The binder covers a surface of a gammaproteobacterial dephospho-CoA kinase that runs from a group of helices, where hydrophobic and charged side chains mix, across neighbouring loops to a helix later in the chain. The structures and binding outcomes described here are all computed rather than measured.

Target: MNDGNADRQHRPGLVVGLTGGIASGKTAVSQRFEALGAAVIDTDVLARTVVEPGTSGLDAIRGRFGAGVIGAGGGLDRTALRQRVFADASARQDLEAITHPRIRAAVDEALAMVHQPYALIVVPLLLEAGWTDLMDRILVVDAPPDQQRHRLMERDGTDPAQAERILASQAERQARLAIADDVIANDTDTASLDARVAALHEQYQRIATGH

Starting minibinder, 63 residues: MTRKEKEDELLKYGRFLIRNMGILADSADEIVEDMKEYGREVLGIDVSNLSAEELIRKVRLSQ

Computed backbone of the complex, before any changes:
Amino acid sequence: MNDGNADRQHRPGLVVGLTGGIASGKTAVSQRFEALGAAVIDTDVLARTVVEPGTSGLDAIRGRFGAGVIGAGGGLDRTALRQRVFADASARQDLEAITHPRIRAAVDEALAMVHQPYALIVVPLLLEAGWTDLMDRILVVDAPPDQQRHRLMERDGTDPAQAERILASQAERQARLAIADDVIANDTDTASLDARVAALHEQYQRIATGH
Amino acid sequence: MTRKEKEDELLKYGRFLIRNMGILADSADEIVEDMKEYGREVLGIDVSNLSAEELIRKVRLSQ
Repeated sequence: MNDGNADRQHRPGLVVGLTGGIASGKTAVSQRFEALGAAVIDTDVLARTVVEPGTSGLDAIRGRFGAGVIGAGGGLDRTALRQRVFADASARQDLEAITHPRIRAAVDEALAMVHQPYALIVVPLLLEAGWTDLMDRILVVDAPPDQQRHRLMERDGTDPAQAERILASQAERQARLAIADDVIANDTDTASLDARVAALHEQYQRIATGH
Repeated sequence: MTRKEKEDELLKYGRFLIRNMGILADSADEIVEDMKEYGREVLGIDVSNLSAEELIRKVRLSQ
């Protein structure tokens, strides 16, 4: 009866990708989902984990870049590593060849351990290739303060540099919203954010369980 | 290299730093400071007049 199931990795019924611009409030959103019991997988956190002392990732970094990138406590010296790859594109490629497969394996492993109906994967660069194939739905955090800055710039008149900043901000927002299945506005009203997250949480549980 | 080509290379470096958040950098501010240093030291361009938000926005739009 269980022979076919024994050969497959467990996966939650729904995988939701969470993204947004820098300072959009992604952490405030993901923390609220976590408080409601959602499984949250933060790729920046996993990136730190795969290069901690005792990992094959840190061993590989030490092997490629030398003991000079290891700090006194046995962990990665980030400043030293940055300096070693700073002006050397080949070194930067080698670093990513060490880290990328390990980060993806860590995400896959975390997903396999999820017992909740759905998982939320927090990614800083969702528009990068290779992450969207993992996700069933895309949730975008939208930050209203861009509208306030836009209005202030219009009152102050137009110069070419200011107009370029306005257009670039609008294009970035449109690109994020174009890939979204869901959008959550993160304004300054904490109670409204709680209600919006709670509604999405209930929706994702229903989708994940077929209800 | 033209100014445009140097700016493109700077944005490529910015994408590298963002892809390695958690390993090379812990914050957007740290990424921006490193990008400004790269621009000055490696590319010979000065982008200190751009805000952190503007630099990160340009990186995202360059994909």

Each variant mutates the baseline, the best binder so far, and is carried forward only if predicted to be better.

Say we engineer D26E+R57V into the binder: gain, loss, or no real change in predicted binding?

Loop residue D26 forms salt bridges with target R48 and R78, while R57 in helix 3 grazes target R165, A168 and S169. The prediction is a gain, making this the baseline. E26 keeps the R78 bridge, and V57 packs against A168 and S169. A compact side chain probably suits these small residues, though either mutation could be responsible.

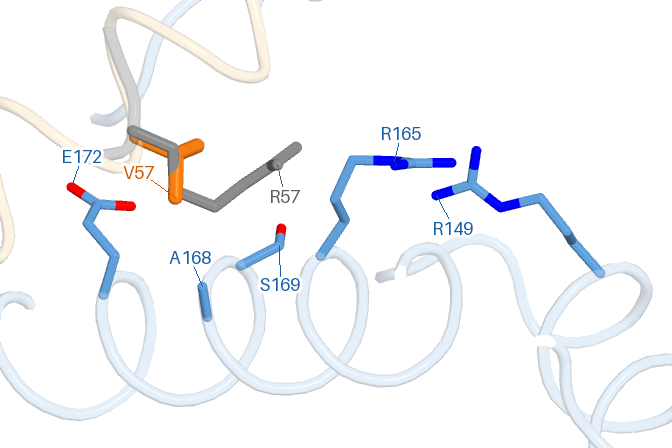
R57V near target A168 and S169, with the old side chain gray, the new one orange and target residues blue. Here and below, any dashes link polar atoms that lie close in one sampled model; the description keeps to bonds found in a majority of the models.

Is binding predicted to be gained or reduced with E37I+L61R?

E37 in helix 2 touches target F86, and L61 in helix 3 covers target A168, A171 and E172. Predicted binding is reduced. I37 still meets F86, while R61 bridges to target E164 but leaves A171. The new charge pair may not repay the lost packing.

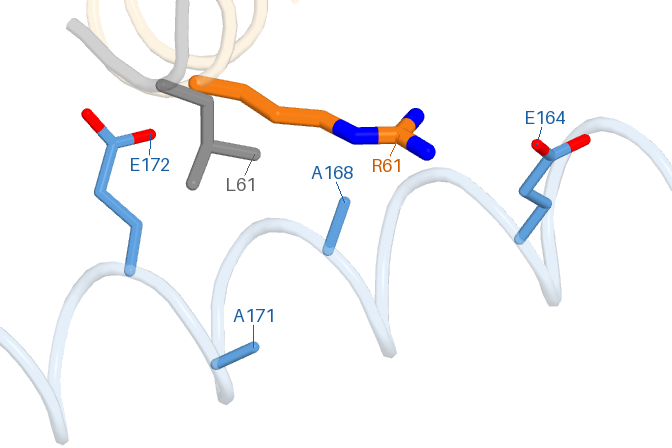
L61R near target E164, A168, A171 and E172.

Which is expected to bind more strongly, E9L+R15W or the baseline?

In helix 1, E9 brushes target R92 and R15 brushes target E128. The baseline is predicted to be stronger. L9 makes no lasting contact and W15 reaches target L126, but binder R19 loses its packing against E128, perhaps disturbed by the bulky ring.

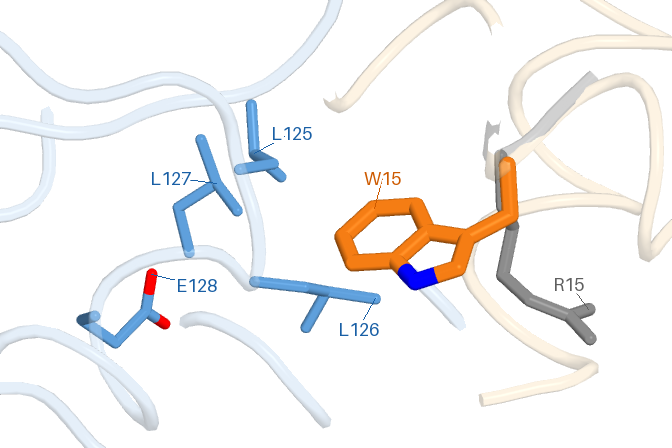
R15W beside target L125 through E128.

Does E53R+E54N reduce the binder's predicted affinity?

In helix 3, E53 touches target I22 and E54 pairs with target R165. Yes, modelled affinity decreases. R53 only skims I22, and N54 touches R165 without a salt bridge. Removing negative charge near that arginine is a plausible cost.

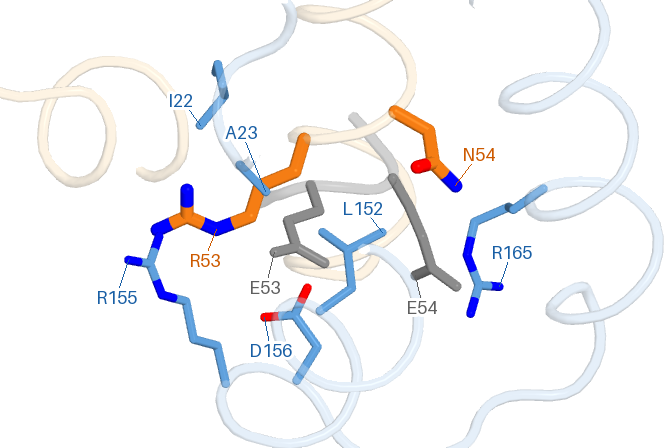
E53R+E54N near target I22, D156 and R165.

Would swapping the baseline for F16N+R60K improve our hit?

F16 in helix 1 lies against target V85, R92 and E96. R60 in helix 3 touches target L125 and E172 and hydrogen-bonds to the target's P124 backbone. No, a large setback is predicted. N16 keeps only R92, and K60 bridges to E172 but lacks the backbone bond. Losing either the aromatic ring or arginine's branched hydrogen-bonding tip could matter.

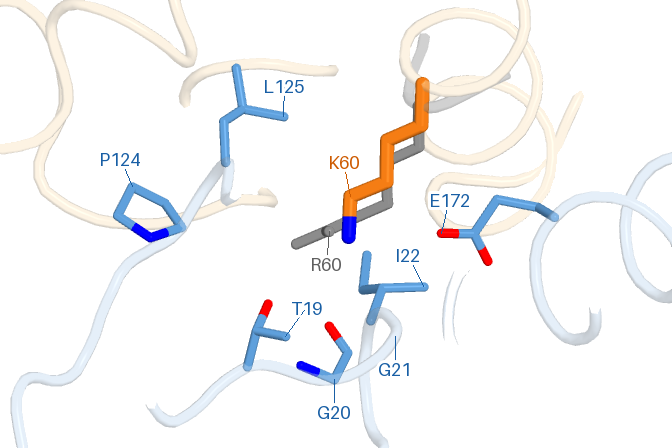
R60K near target P124, L125 and E172.

Say we introduce M21K+A52K: gain, loss, or no real change?

Loop residue M21 rests against target D44, while A52 in helix 3 has no stable partner. A gain is predicted, and both mutations join the baseline. K21 adds a salt bridge to D44, K52 reaches target I22, and binder Y38 hydrogen-bonds to target R92. Matching the aspartate with a positive charge likely contributes.

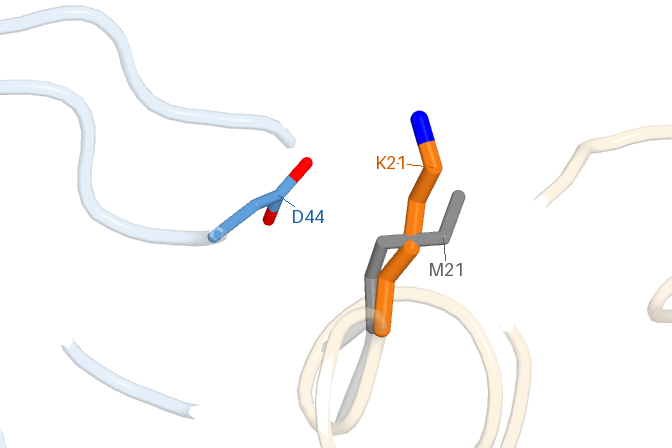
M21K beside target D44.

Is predicted binding gained or reduced with Y13R+R60Y?

Y13 in helix 1 contacts target F86 and R92. R60 now bonds to the backbone of target G20 and P124 and pairs with target E172. Computed binding is reduced. R13 keeps only F86, and Y60 lies against target G21 and L125. That packing seems a poor substitute for arginine's polar bonds.

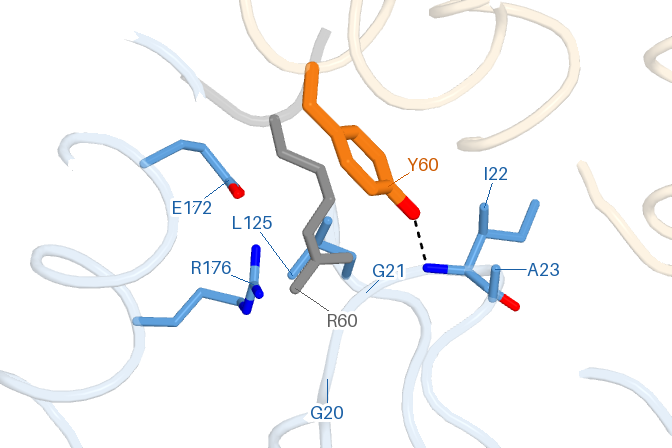
R60Y near target G20, G21, L125 and E172.

How does K21H+V57A rank against the baseline?

K21 pairs with target D44, and V57 touches target A168, S169 and E172. The two designs look equivalent in predicted binding, so the baseline stays. H21 hydrogen-bonds to D44, and A57 keeps only E172. A new bridge from binder E26 to target R82 may offset the thinner packing.

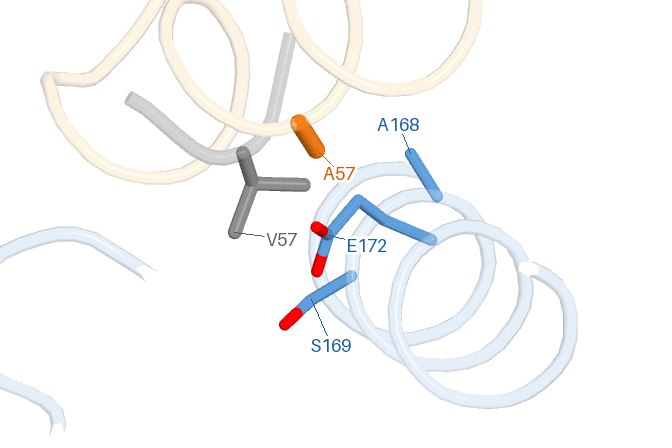
V57A near target A168, S169 and E172.

Does V57K+R60S lower the expected affinity?

V57 sits against target A168, S169 and E172, while R60 bonds to E172 and the target backbone. Yes, predicted affinity falls. K57 touches only E172, and S60 hardly reaches target L125. Serine is probably too short to replace arginine, and binder L61 also loses packing.

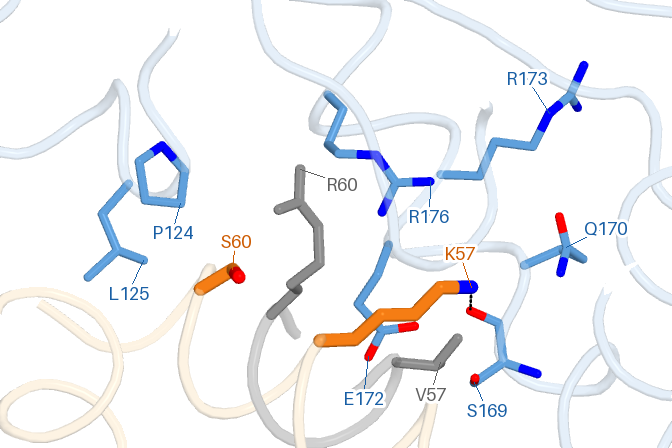
V57K+R60S near target L125, S169 and E172.

Would I18M+L24E give us a better hit?

I18 in helix 1 touches target L125. Loop residue L24 nestles among target L81, R82 and L95, with backbone hydrogen bonds to target R78 and R82. No, it is a predicted setback. M18 moves to target L126, while E24 keeps only packing against R82. A carboxylate likely fits poorly between the target's leucines.

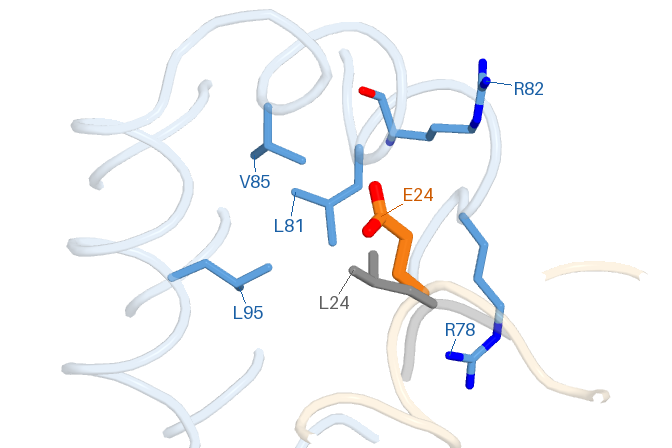
L24E among target L81, R82 and L95.

Suppose we make E26T+E53I: gain, loss, or little change?

E26 bridges to target R78, and E53 touches target I22. The computed result is a loss. T26 only grazes target R48, and I53 finds no steady partner. The missing salt bridge and packing could both contribute.

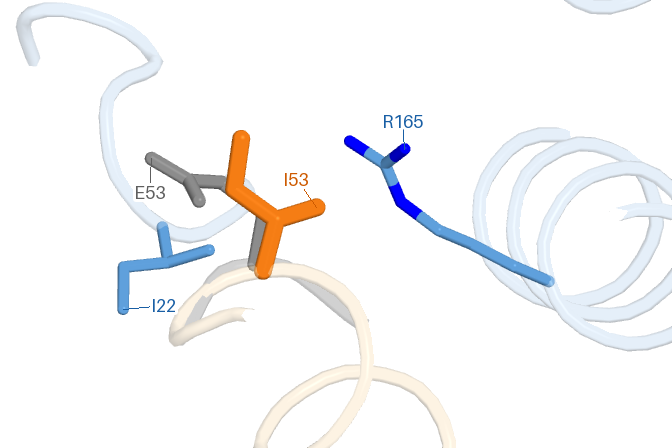
E53I near target I22 and R165.

Does modelled binding rise or fall with E9Y+K21Y?

E9 has no consistent contact, while K21 pairs with target D44. Predicted binding falls. Y9 is likewise unengaged, and Y21 touches D44 without the charge pairing, which is the likelier cost.

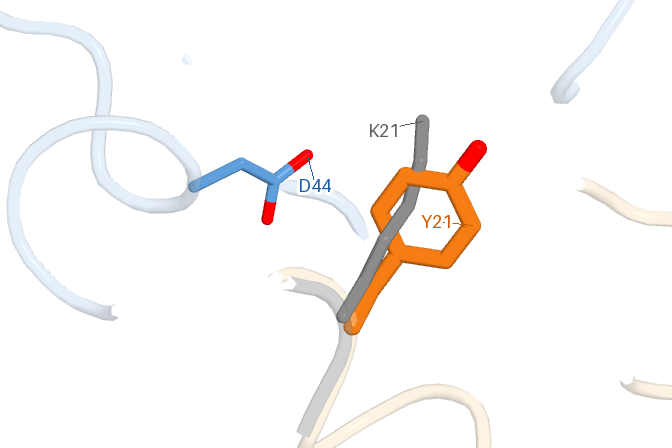
K21Y beside target D44.

Between Y13F+I18V and the baseline, which is predicted to bind more strongly?

Y13 lies against target F86 and R92, and I18 against target L125. The prediction favors the baseline. Both new residues keep those partners, so their contacts don't explain the result, although binder L24 loses its backbone bond to target R82.

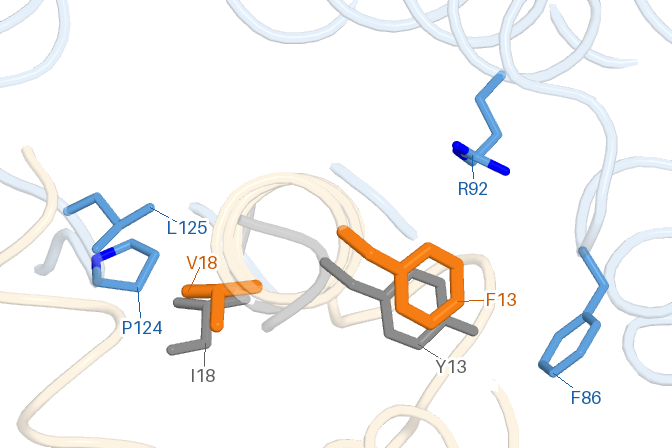
Y13F+I18V near target F86, R92 and L125.

Does F16W+L61Y reduce predicted affinity?

F16 contacts target V85, R92 and E96, and L61 contacts target A168, A171 and E172. Yes, computed affinity drops. W16 adds target L95 and a hydrogen bond to E96, but the binder shifts and Y61 lands on target S169 and R173. The larger rings may disturb the overall fit.

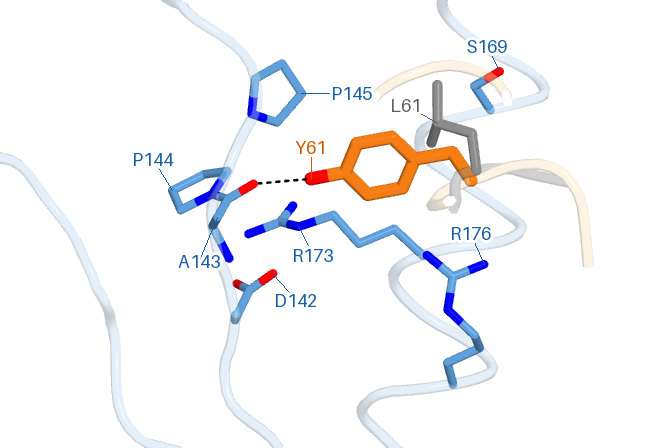
L61Y near target S169 and R173, with the old binder laid onto the new pose.

Would replacing the baseline with R15S+V57M be an improvement?

R15 skims target L125, and V57 meets target A168, S169 and E172. No, a setback is predicted. S15 stays peripheral, M57 only brushes target I22 and E172, and binder L61 leaves target A171. Long side chains again appear ill suited to position 57.

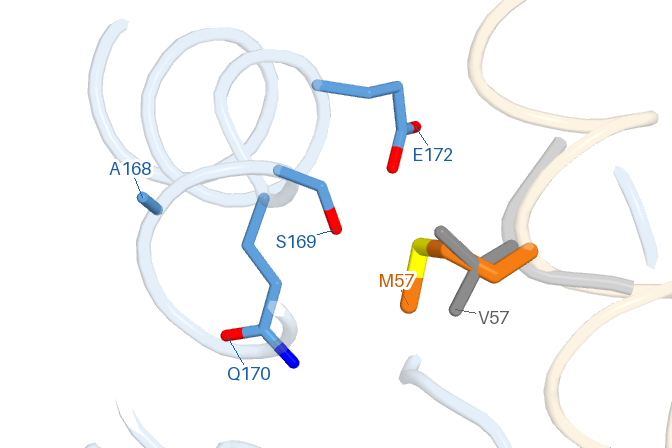
V57M near target A168, S169 and E172.

Say we build in R15Q+E30Y: gain, loss, or no real change?

R15 lightly touches target L125, and E30 in helix 2 bridges to target R78. A loss is predicted. Q15 remains marginal, and Y30 leans on target R82, against which binder D34 stops packing. Giving up an acid beside these arginines may be the cause.

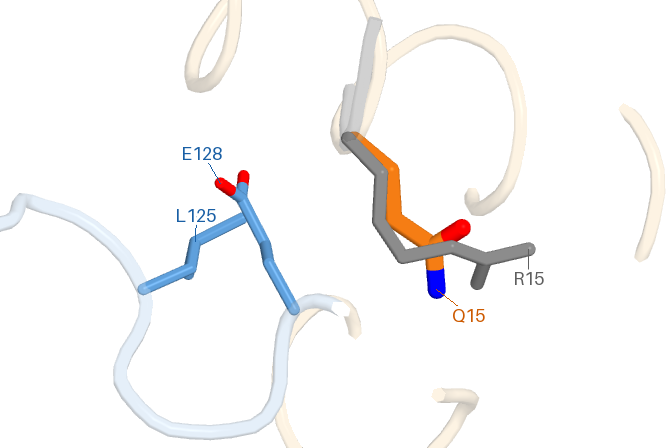
R15Q near target L125 and E128.

Is expected binding gained or reduced with F16D+L61Y?

F16 covers target V85, R92 and E96, while L61 covers target A168, A171 and E172. Modelled binding is reduced. The binder shifts, with D16 bridging to R92 but sitting near the like-charged E96. Y61 hydrogen-bonds to target R176 and leaves both alanines. Repulsion and lost hydrophobic contact probably outweigh the new bonds.

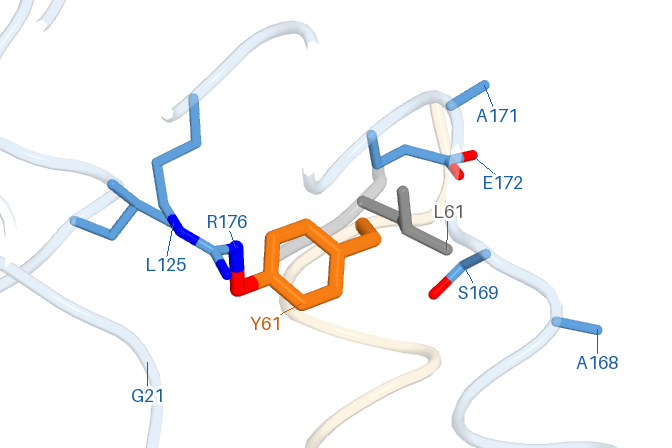
L61Y near target A168, A171, E172 and R176.

Which ranks higher for predicted binding, A25V+A28L or the baseline?

Loop residue A25 just reaches target R78 and R82, and A28 in helix 2 grazes target I22. The variant is predicted to be stronger and becomes the baseline. V25 packs against R82 and L28 against I22, suggesting that the larger hydrophobic side chains fill space the alanines leave open.

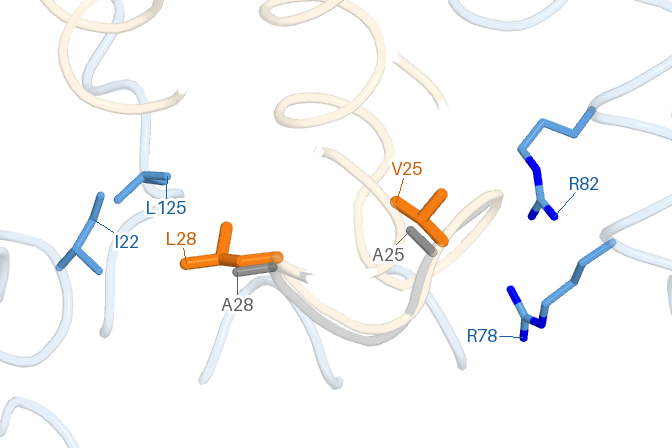
A25V+A28L near target I22, R78 and R82.

The best design overall carries M21K+A25V+D26E+A28L+A52K+R57V. It is predicted to bind far better than the starting binder, and its interface is modelled with confidence.

Final design: MTRKEKEDELLKYGRFLIRNKGILVESLDEIVEDMKEYGREVLGIDVSNLSKEELIVKVRLSQ

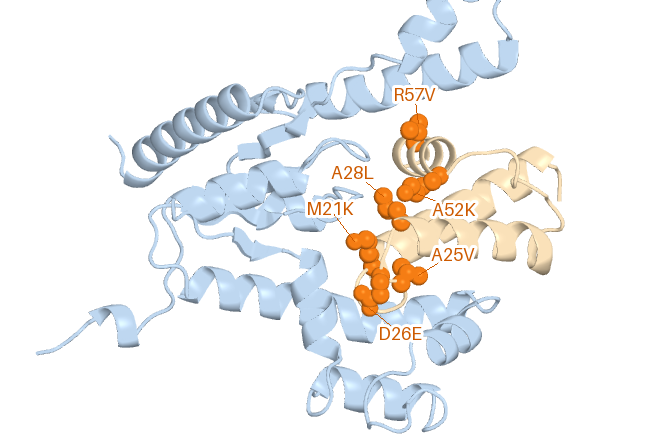
The final complex, with the target pale blue, the binder pale orange and the mutated side chains as orange spheres.

What does this target want from a binder?

Because the mutations come in pairs, single-position preferences are inferences. The predictions favor hydrophobic anchors: binder F16 against target V85 and R92, binder L24 between target L81 and L95, and binder L61 over target A168 and A171. Binder Y13, E37, Y38, E41 and V42 surround target F86. A compact residue suits binder position 57, and valine and leucine suit positions 25 and 28.

Around this packing, the predictions favor complementary polar groups. Binder acids at 26, 30 and 34 face target R78 or R82, and another at 54 faces target R165. Lysine, or possibly histidine, at binder position 21 matches target D44, while binder R60 reaches both target E172 and the target's loop backbone.

They disfavor charged or polar replacements for the anchors, larger rings at 16 and 61 together, long side chains at 57, and trading salt bridges for packing alone.